Let's begin with a histidine. It sits on a loop of our target, the epsilon subunit of an archaeal CO dehydrogenase/acetyl-CoA synthase complex, and its ring can both pack and hydrogen-bond. Every structure and outcome here came from computer prediction, and nothing was measured in an assay.

Here is the target: MNDIPLISWRPTMEAGPKKAIPVKPEGVAKIINRAERPSLAIGALIVENDRLIEFVDRLNKAGISIVATAHSIKYTTERVIPAYKAGIVEVTNLLTDPSWEGFDGKGKPDVLLVMAINLDLENATFESLKNYSDVKSICIDRYFMINATYSFPSLTEEIWIEYLERLCEELGV

And here is the starting minibinder, 72 residues long: SRERIRGLIDLYQYNVRILRKYLREYGRKRRQYPKNSEKYRFYEEMIEDTRESMRNARERFLERLRRELAKL

The predicted pose of the binder on its target:
């Protein structure tokens, strides 16, 4: 199996001076393991591949809280995955608000992973977090998102699934 | 500050524009399928979710805007 180049084709325009650092699953796991309150936001595209909700379940078991946006809450509910329900624009407003104390009142996320949300909404989310917050963002979708802090490179679907598998394995789940 | 308030407004307007784009796209895709089909119901759900997202985003934006205005 060939490694994917860390410098990748990008689907969206860069906004602002900092560019996402392309990362491999092992790098993402290191960032997650150093985080105090890692969280994963998922969206409507979770239905794109049957394996995605299984990875969400495994990431949750690694200690990552789940935010289910749009109707993705029905998929977490079906699998008995604990999740908060919130739209991604609402999540962005909360994360950029210094007075917000998180969904459980015990602190806001310091790292936000994002997967399976429409590309324009993902880009807007990453742009907002980059410009208006201290939250580190990680895109774990199959398209490189230059406005994130870190992002998987652009991947074929098959290699993307392997990346997600390696991430879960690195986290011991 | 007034610069932070302007940023909140610009970001909210940008996000709403994107949500409206998806409302139009889902409406168009829904029209491509019979009303009793699974695909038609899927796009109806996407439209409902997008409308709910717009309402919730507006409520959060207005709450935050009010707090920032109170700091002036």
């Amino acid at each position: 199996m060939n490694d994917i180049p860390l410098i990748s084709w990008r689907p969206t325009m860069e906004a602002g001076p900092k560019k996402a650092i392309p990362v491999k699953p092992e790098g993402v796991a290191k960032i997650i393991n150093r985080a105090e309150r890692p969280s994963l936001a998922i969206g409507a595209l979770i239905v794109e591949n049957d394996r995605l909700i299984e990875f969400v379940d495994r990431l949750n078991k690694a200690g990552i809280s789940i935010v289910a946006t749009a109707h993705s809450i029905k998929y977490t509910t079906e699998r008995v995955i604990p999740a908060y329900k919130a739209g991604i624009v609402e999540v962005t407003n909360l994360l950029t608000d210094p007075s917000w104390e998180g969904f459980d009142g015990k602190g806001k996320p310091d790292v936000l992973l994002v997967m399976a949300i429409n590309l324009d909404l993902e880009n807007a989310t990453f742009e907002s977090l980059k410009n208006y917050s201290d939250v580190k963002s990680i895109c774990i979708d199959r398209y490189f998102m230059i406005n994130a802090t870190y992002s998987f490179p652009s991947l074929t679907e098959e290699i993307w699934i392997e990346y997600l598998e390696r991430l879960c394995e690195e986290l011991g789940v | 500050s007034r610069e932070r308030i302007r940023g909140l407004i610009d970001l909210y307007q940008y996000n709403v524009r994107i949500l409206r784009k998806y409302l139009r796209e889902y409406g168009r895709k829904r029209r491509q399928y019979p009303k009793n089909s699974e695909k038609y119901r899927f796009y109806e759900e996407m439209i409902e979710d997008t409308r709910e997202s717009m309402r919730n985003a507006r409520e959060r934006f207005l709450e935050r805007l009010r707090r920032e205005l109170a700091k002036l």

The binder's first helix lay along target Val89, Leu121 and Ala124. Its second ran from that histidine, target His71, past Glu90 to Asp97. Each variant was built on the best design so far, and only improvements were carried forward.

## Ser53→Val

We checked Ser53→Val in silico, and it looked like a large downgrade. This serine, on the binder's second helix, had only grazed target Gly87. With valine, the binder could not be placed reliably, so we had no new contacts to read. Perhaps a branched, nonpolar side chain was ill suited to this spot.

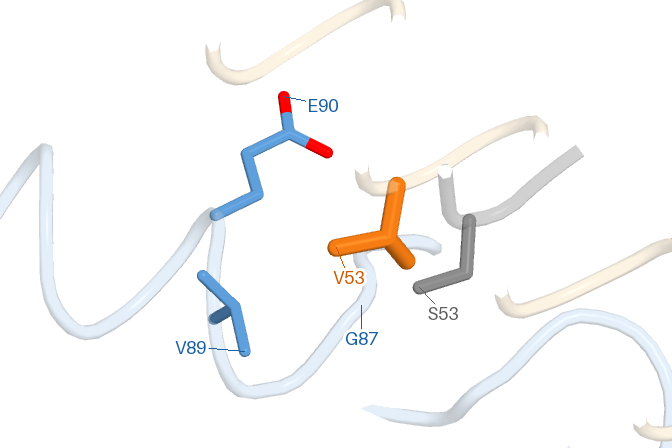
Ser53→Val near target Gly87, Val89 and Glu90, with the old side chain gray, the new one orange and the target's residues blue. Only one of the repeated predictions is pictured each time, with dashes for its possible hydrogen bonds; the text goes by what most predictions agree on, which may be fewer bonds.

## Ser53→Glu

The predicted effect of Ser53→Glu on binding was strongly favorable. Glutamate rested against target Gly87 and hydrogen-bonded to the backbone of Ile88 and Val89. The first turn of a helix often leaves backbone NH groups unpaired, and a carboxylate with enough reach plausibly satisfied them, as valine could not. This became the best design so far.

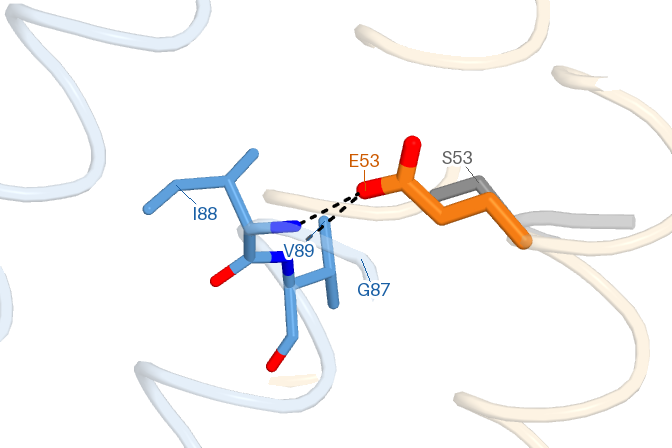
Ser53→Glu beside target Gly87, Ile88 and Val89.

## Asp49→Leu

Asp49→Leu was computed to be unfavorable for binding. One turn before binder Glu53, the aspartate had hydrogen-bonded to target His71. Leucine lay against Ala70 and His71 without that bond, suggesting that nonpolar contact was a poor substitute for a carboxylate here.

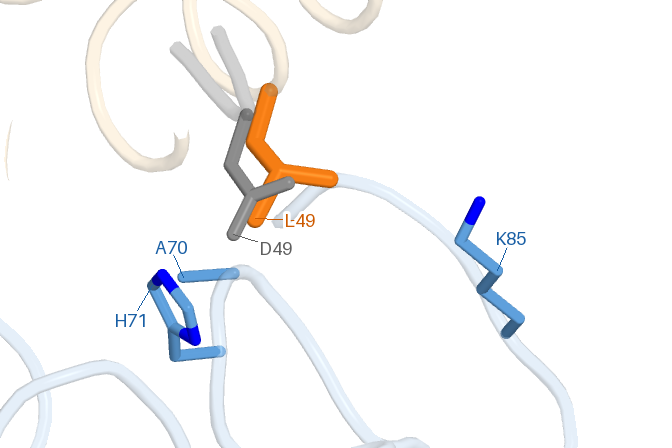
Asp49→Leu with target Ala70, His71 and Lys85.

## Tyr14→Phe

The Tyr14→Phe variant was expected to bind much less tightly than the best design so far. Both rings, on the binder's first helix, leaned on target Ala124. Nearby, binder Leu11, Ile18 and Leu19 lost contact with target Ser128, Asp120 and Leu121, respectively. The contacts did not explain why removing a hydroxyl cost so much.

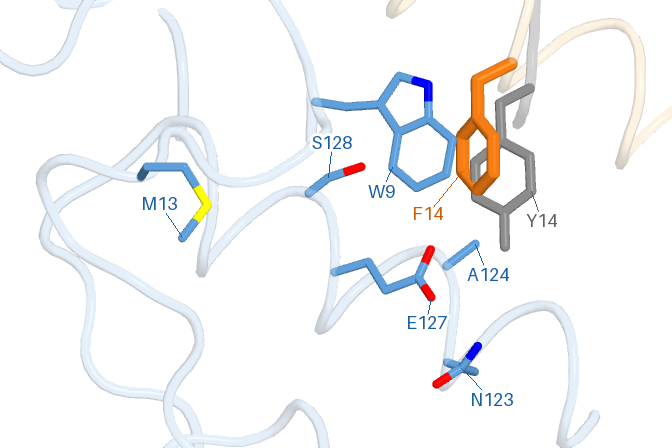
Tyr14→Phe among target residues including Ala124, Glu127 and Ser128.

## Positions 4, 8, 15 and 30

Against the best design so far, Arg4→Phe + Leu8→Ile + Asn15→Gln + Arg30→Lys raised predicted affinity. On the first helix, Asn15 had touched target Val89; the longer glutamine kept that contact and reached Thr92, forming a hydrogen bond. Binder Phe4 and Ile8 only brushed target Thr96, and position 30 stayed clear of the target. Elsewhere, binder Glu45 traded target His71 for a salt bridge with Lys74.

Glutamine offered a tempting explanation, but no edit was tested alone. All four were carried forward.

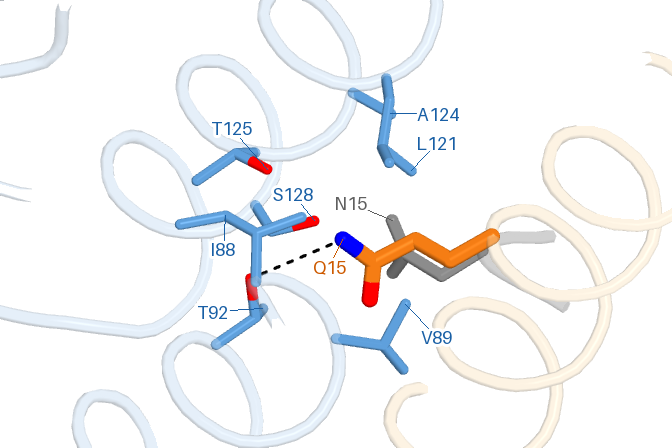
Asn15→Gln among target residues including Val89, Thr92 and Leu121.

## Positions 11, 14, 52 and 60

With Leu11→Glu + Tyr14→Val + Glu52→Gln + Arg60→Phe, modelled affinity sank far below that of the best design so far. Binder Glu11 gained a hydrogen bond to target Ser128, but Val14 hardly reached Ala124. On the second helix, neutralizing Glu52 and Arg60 removed their salt bridges to target Lys85 and Glu90, and the phenylalanine settled against Asn93. The binder also moved, so we could not single out a cause.

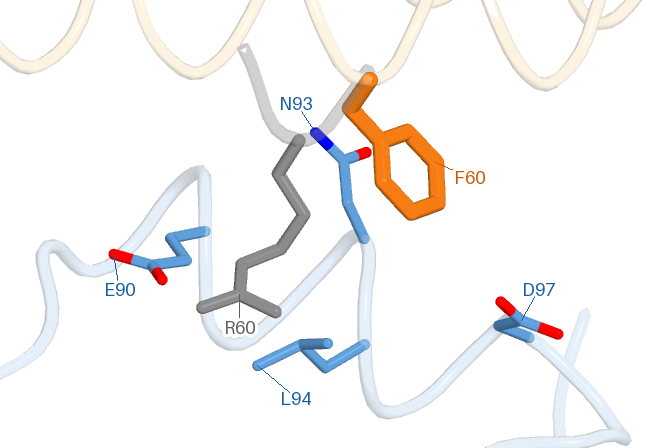
Arg60→Phe near target Glu90, Asn93 and Leu94.

## Positions 15, 49, 52 and 60

In silico, Gln15→Ile + Asp49→Trp + Glu52→Trp + Arg60→Pro looked like a downgrade. The binder sat differently, with Ile15 against target Ala124 and the Thr92 hydrogen bond gone. Its tryptophans found partners, Trp49 around target Ala70 and Gly87, and Trp52 at Glu90. But the salt bridges to target Lys85 and Glu90 vanished, and the proline, which lost touch with the target, may have strained the second helix.

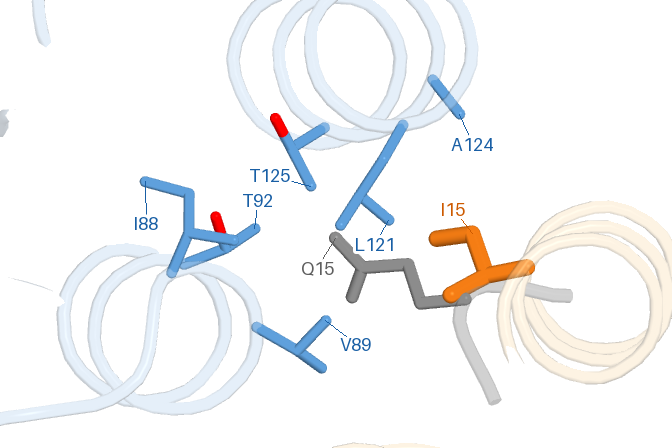
Gln15→Ile among target residues including Val89, Thr92 and Ala124.

## Positions 4, 8, 49 and 67

The computed effect of Phe4→Leu + Ile8→Val + Asp49→His + Arg67→Gln was strongly detrimental. The smaller residues at binder positions 4 and 8 no longer brushed target Thr96, and Gln67 gave up arginine's links to Asp97 and Ser99. Binder His49 did hydrogen-bond to target His71, so that bond alone could not secure a good result. The binder changed position too, pulling its Gln15 off target Thr92.

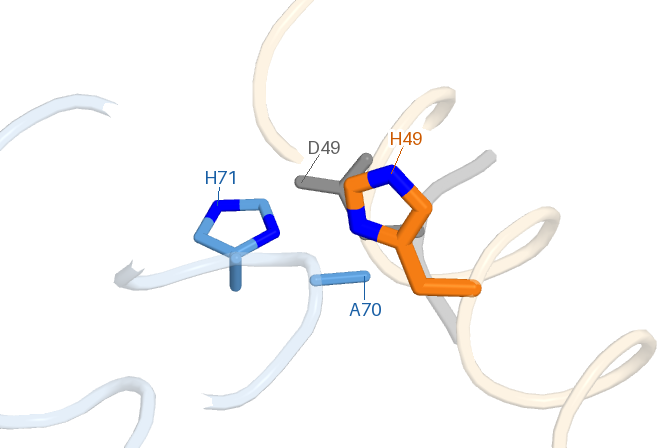
Asp49→His beside target Ala70 and His71.

## Positions 11, 14, 26 and 60

Leu11→Tyr + Tyr14→Ile + Tyr26→Thr + Arg60→Gln was predicted to be neutral for binding. Binder Tyr11 spread across target Glu127, Ser128 and Tyr132 and hydrogen-bonded to Asn131, while Gln60 exchanged the Glu90 salt bridge for a hydrogen bond to Asn93. Meanwhile, binder Ile14 only skimmed target Ala124, and Thr26 lost the bond to Asn118. Gains and losses may have cancelled, and the edits were not kept.

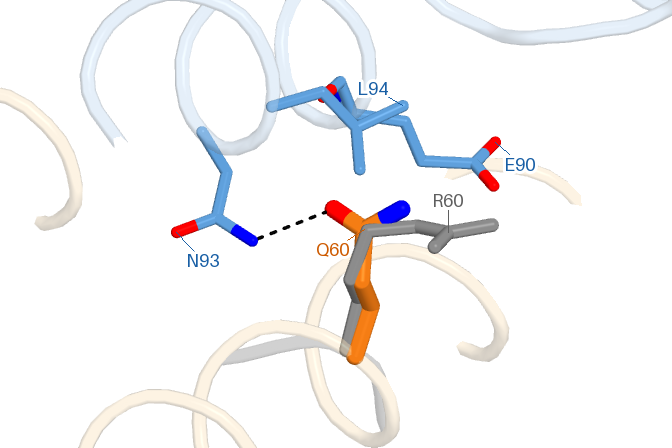
Arg60→Gln with target Glu90, Asn93 and Leu94.

## Gly7→Ala

The Gly7→Ala variant was expected to bind about as well as the best design so far. Early in the binder's first helix, the added methyl firmed up a faint contact with target Tyr132, apparently too small a gain to matter. Glycine stayed.

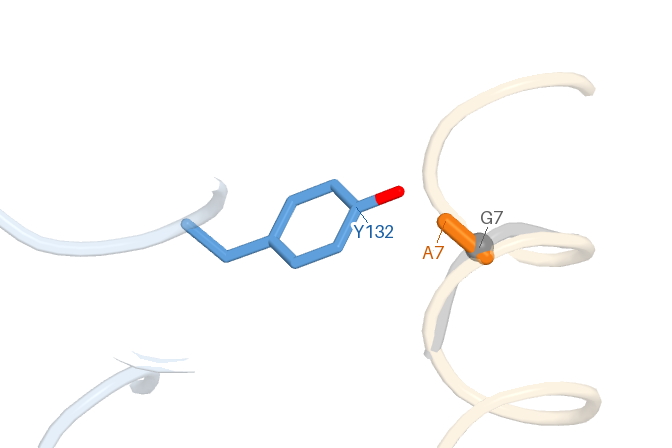
Gly7→Ala next to target Tyr132.

## Arg67→Glu

Arg67→Glu kept predicted affinity at baseline. Near the end of the second helix, arginine had formed a salt bridge with target Asp97 and a hydrogen bond with Ser99. Glutamate instead put negative charge beside Asp97, but binder Arg64 took over the salt bridge, possibly compensating. Arginine stayed.

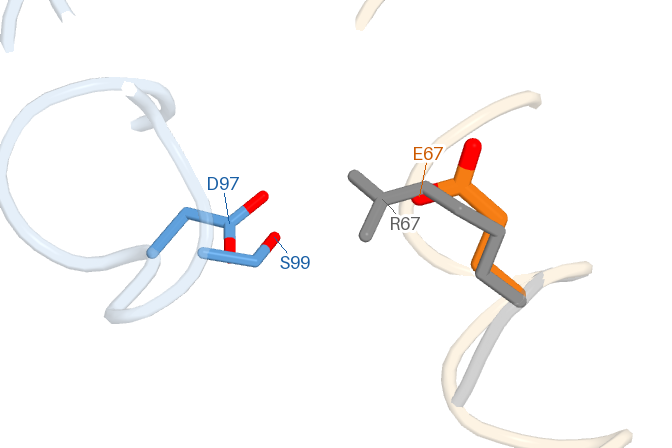
Arg67→Glu near target Asp97 and Ser99.

## Tyr22→Phe

With Tyr22→Phe, modelled affinity fell below that of the best design so far. On the first helix, tyrosine had lain against target Asn118 and Asp120. Phenylalanine touched Asn118 and Leu121 instead, and binder Tyr26 lost its hydrogen bond to Asn118. The hydroxyl may have helped seat the ring along this polar edge.

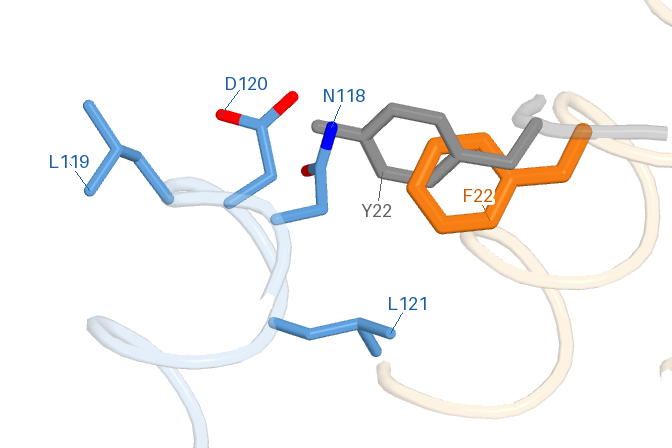
Tyr22→Phe with target Asn118, Leu119, Asp120 and Leu121.

## Glu3→Ala

In silico, Glu3→Ala looked like a wash. At this end of the binder neither side chain engaged the target, which probably explains the indifference. Glutamate stayed.

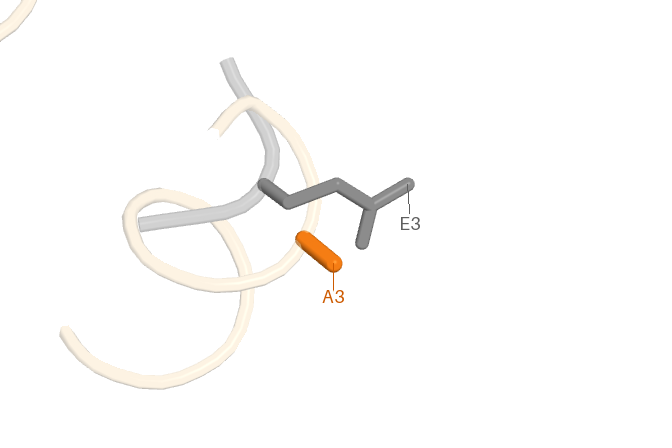
Glu3→Ala, with no target residue close enough to be drawn.

## Positions 12, 52, 53 and 56

The predicted effect of Tyr12→Phe + Glu52→Lys + Glu53→Pro + Asn56→Phe was severely detrimental. Binder Phe12 kept the contact with target Val89, but Lys52 lost the salt bridge to Lys85, and Phe56 left Glu90. In the best design so far, binder Glu53 hydrogen-bonded to target His71 and the Ala70 backbone. Proline could do neither and may have bent the helix, though the blame could not be apportioned.

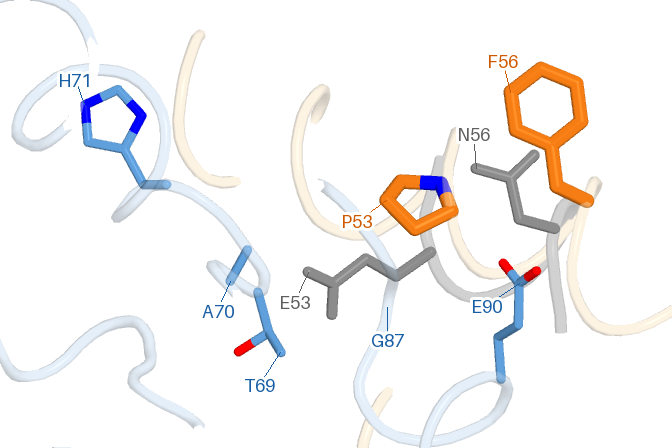
Glu53→Pro + Asn56→Phe near target Ala70, His71, Gly87 and Glu90.

## Positions 19, 56, 60 and 61

Leu19→Val + Asn56→Glu + Arg60→Lys + Phe61→Ile was computed to be unfavorable. The shorter binder Val19 kept target Leu121 but lost Val89, and Glu56 brought negative charge up to Glu90. Binder Lys60 preserved the Glu90 salt bridge without reaching Leu94, while Ile61 gained firmer contact with Asn93. Repulsion and thinner packing could both have contributed.

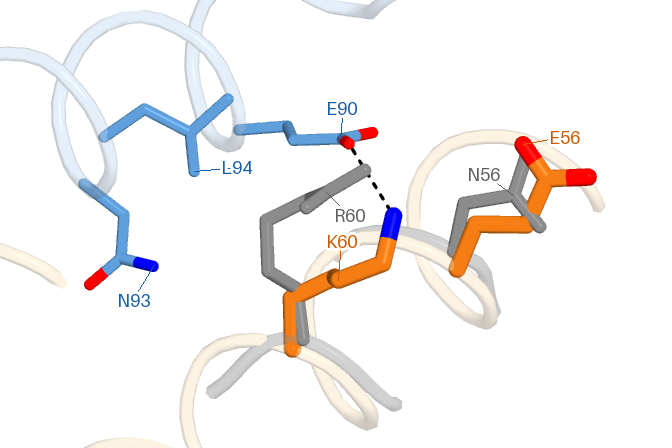
Arg60→Lys + Asn56→Glu near target Glu90, Asn93 and Leu94.

## What this target wants

The best design overall carried Ser53→Glu together with Arg4→Phe + Leu8→Ile + Asn15→Gln + Arg30→Lys. Its predicted binding was far better than the start's, and its interface was modelled with confidence.

Here is its sequence: SREFIRGIIDLYQYQVRILRKYLREYGRKKRQYPKNSEKYRFYEEMIEDTREEMRNARERFLERLRRELAKL

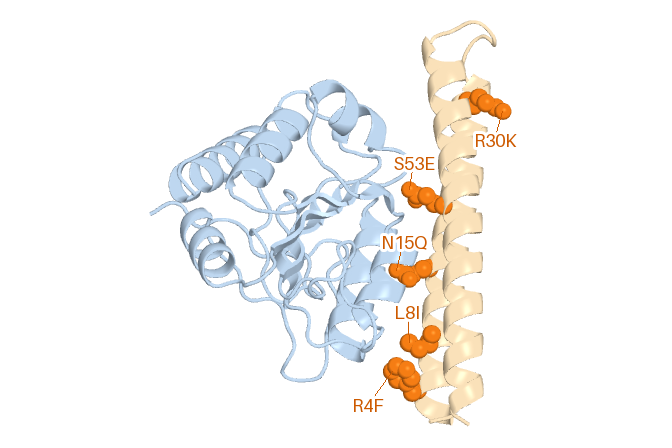
The final complex, with the target pale blue, the binder pale orange and the side chains that differ from the start as orange spheres.

So what did the predictions favor? Most clearly, they favored glutamate at binder position 53, within hydrogen-bonding reach of the target backbone around Ala70 and Gly87. Single edits also supported aspartate over leucine at 49, and tyrosine over phenylalanine at 14 and 22, although Tyr14 was replaceable in one combination.

With less certainty, they favored glutamine at 15 reaching target Thr92, leucine at 19 spanning Val89 and Leu121, and complementary charges, with binder Glu52 facing target Lys85 and binder Arg60 facing target Glu90. Binder positions 3, 7 and 67 tolerated the single edits tried.

The predictions argued against valine at 53 and, from combined edits only, against proline in the second helix or negative charge beside target Glu90.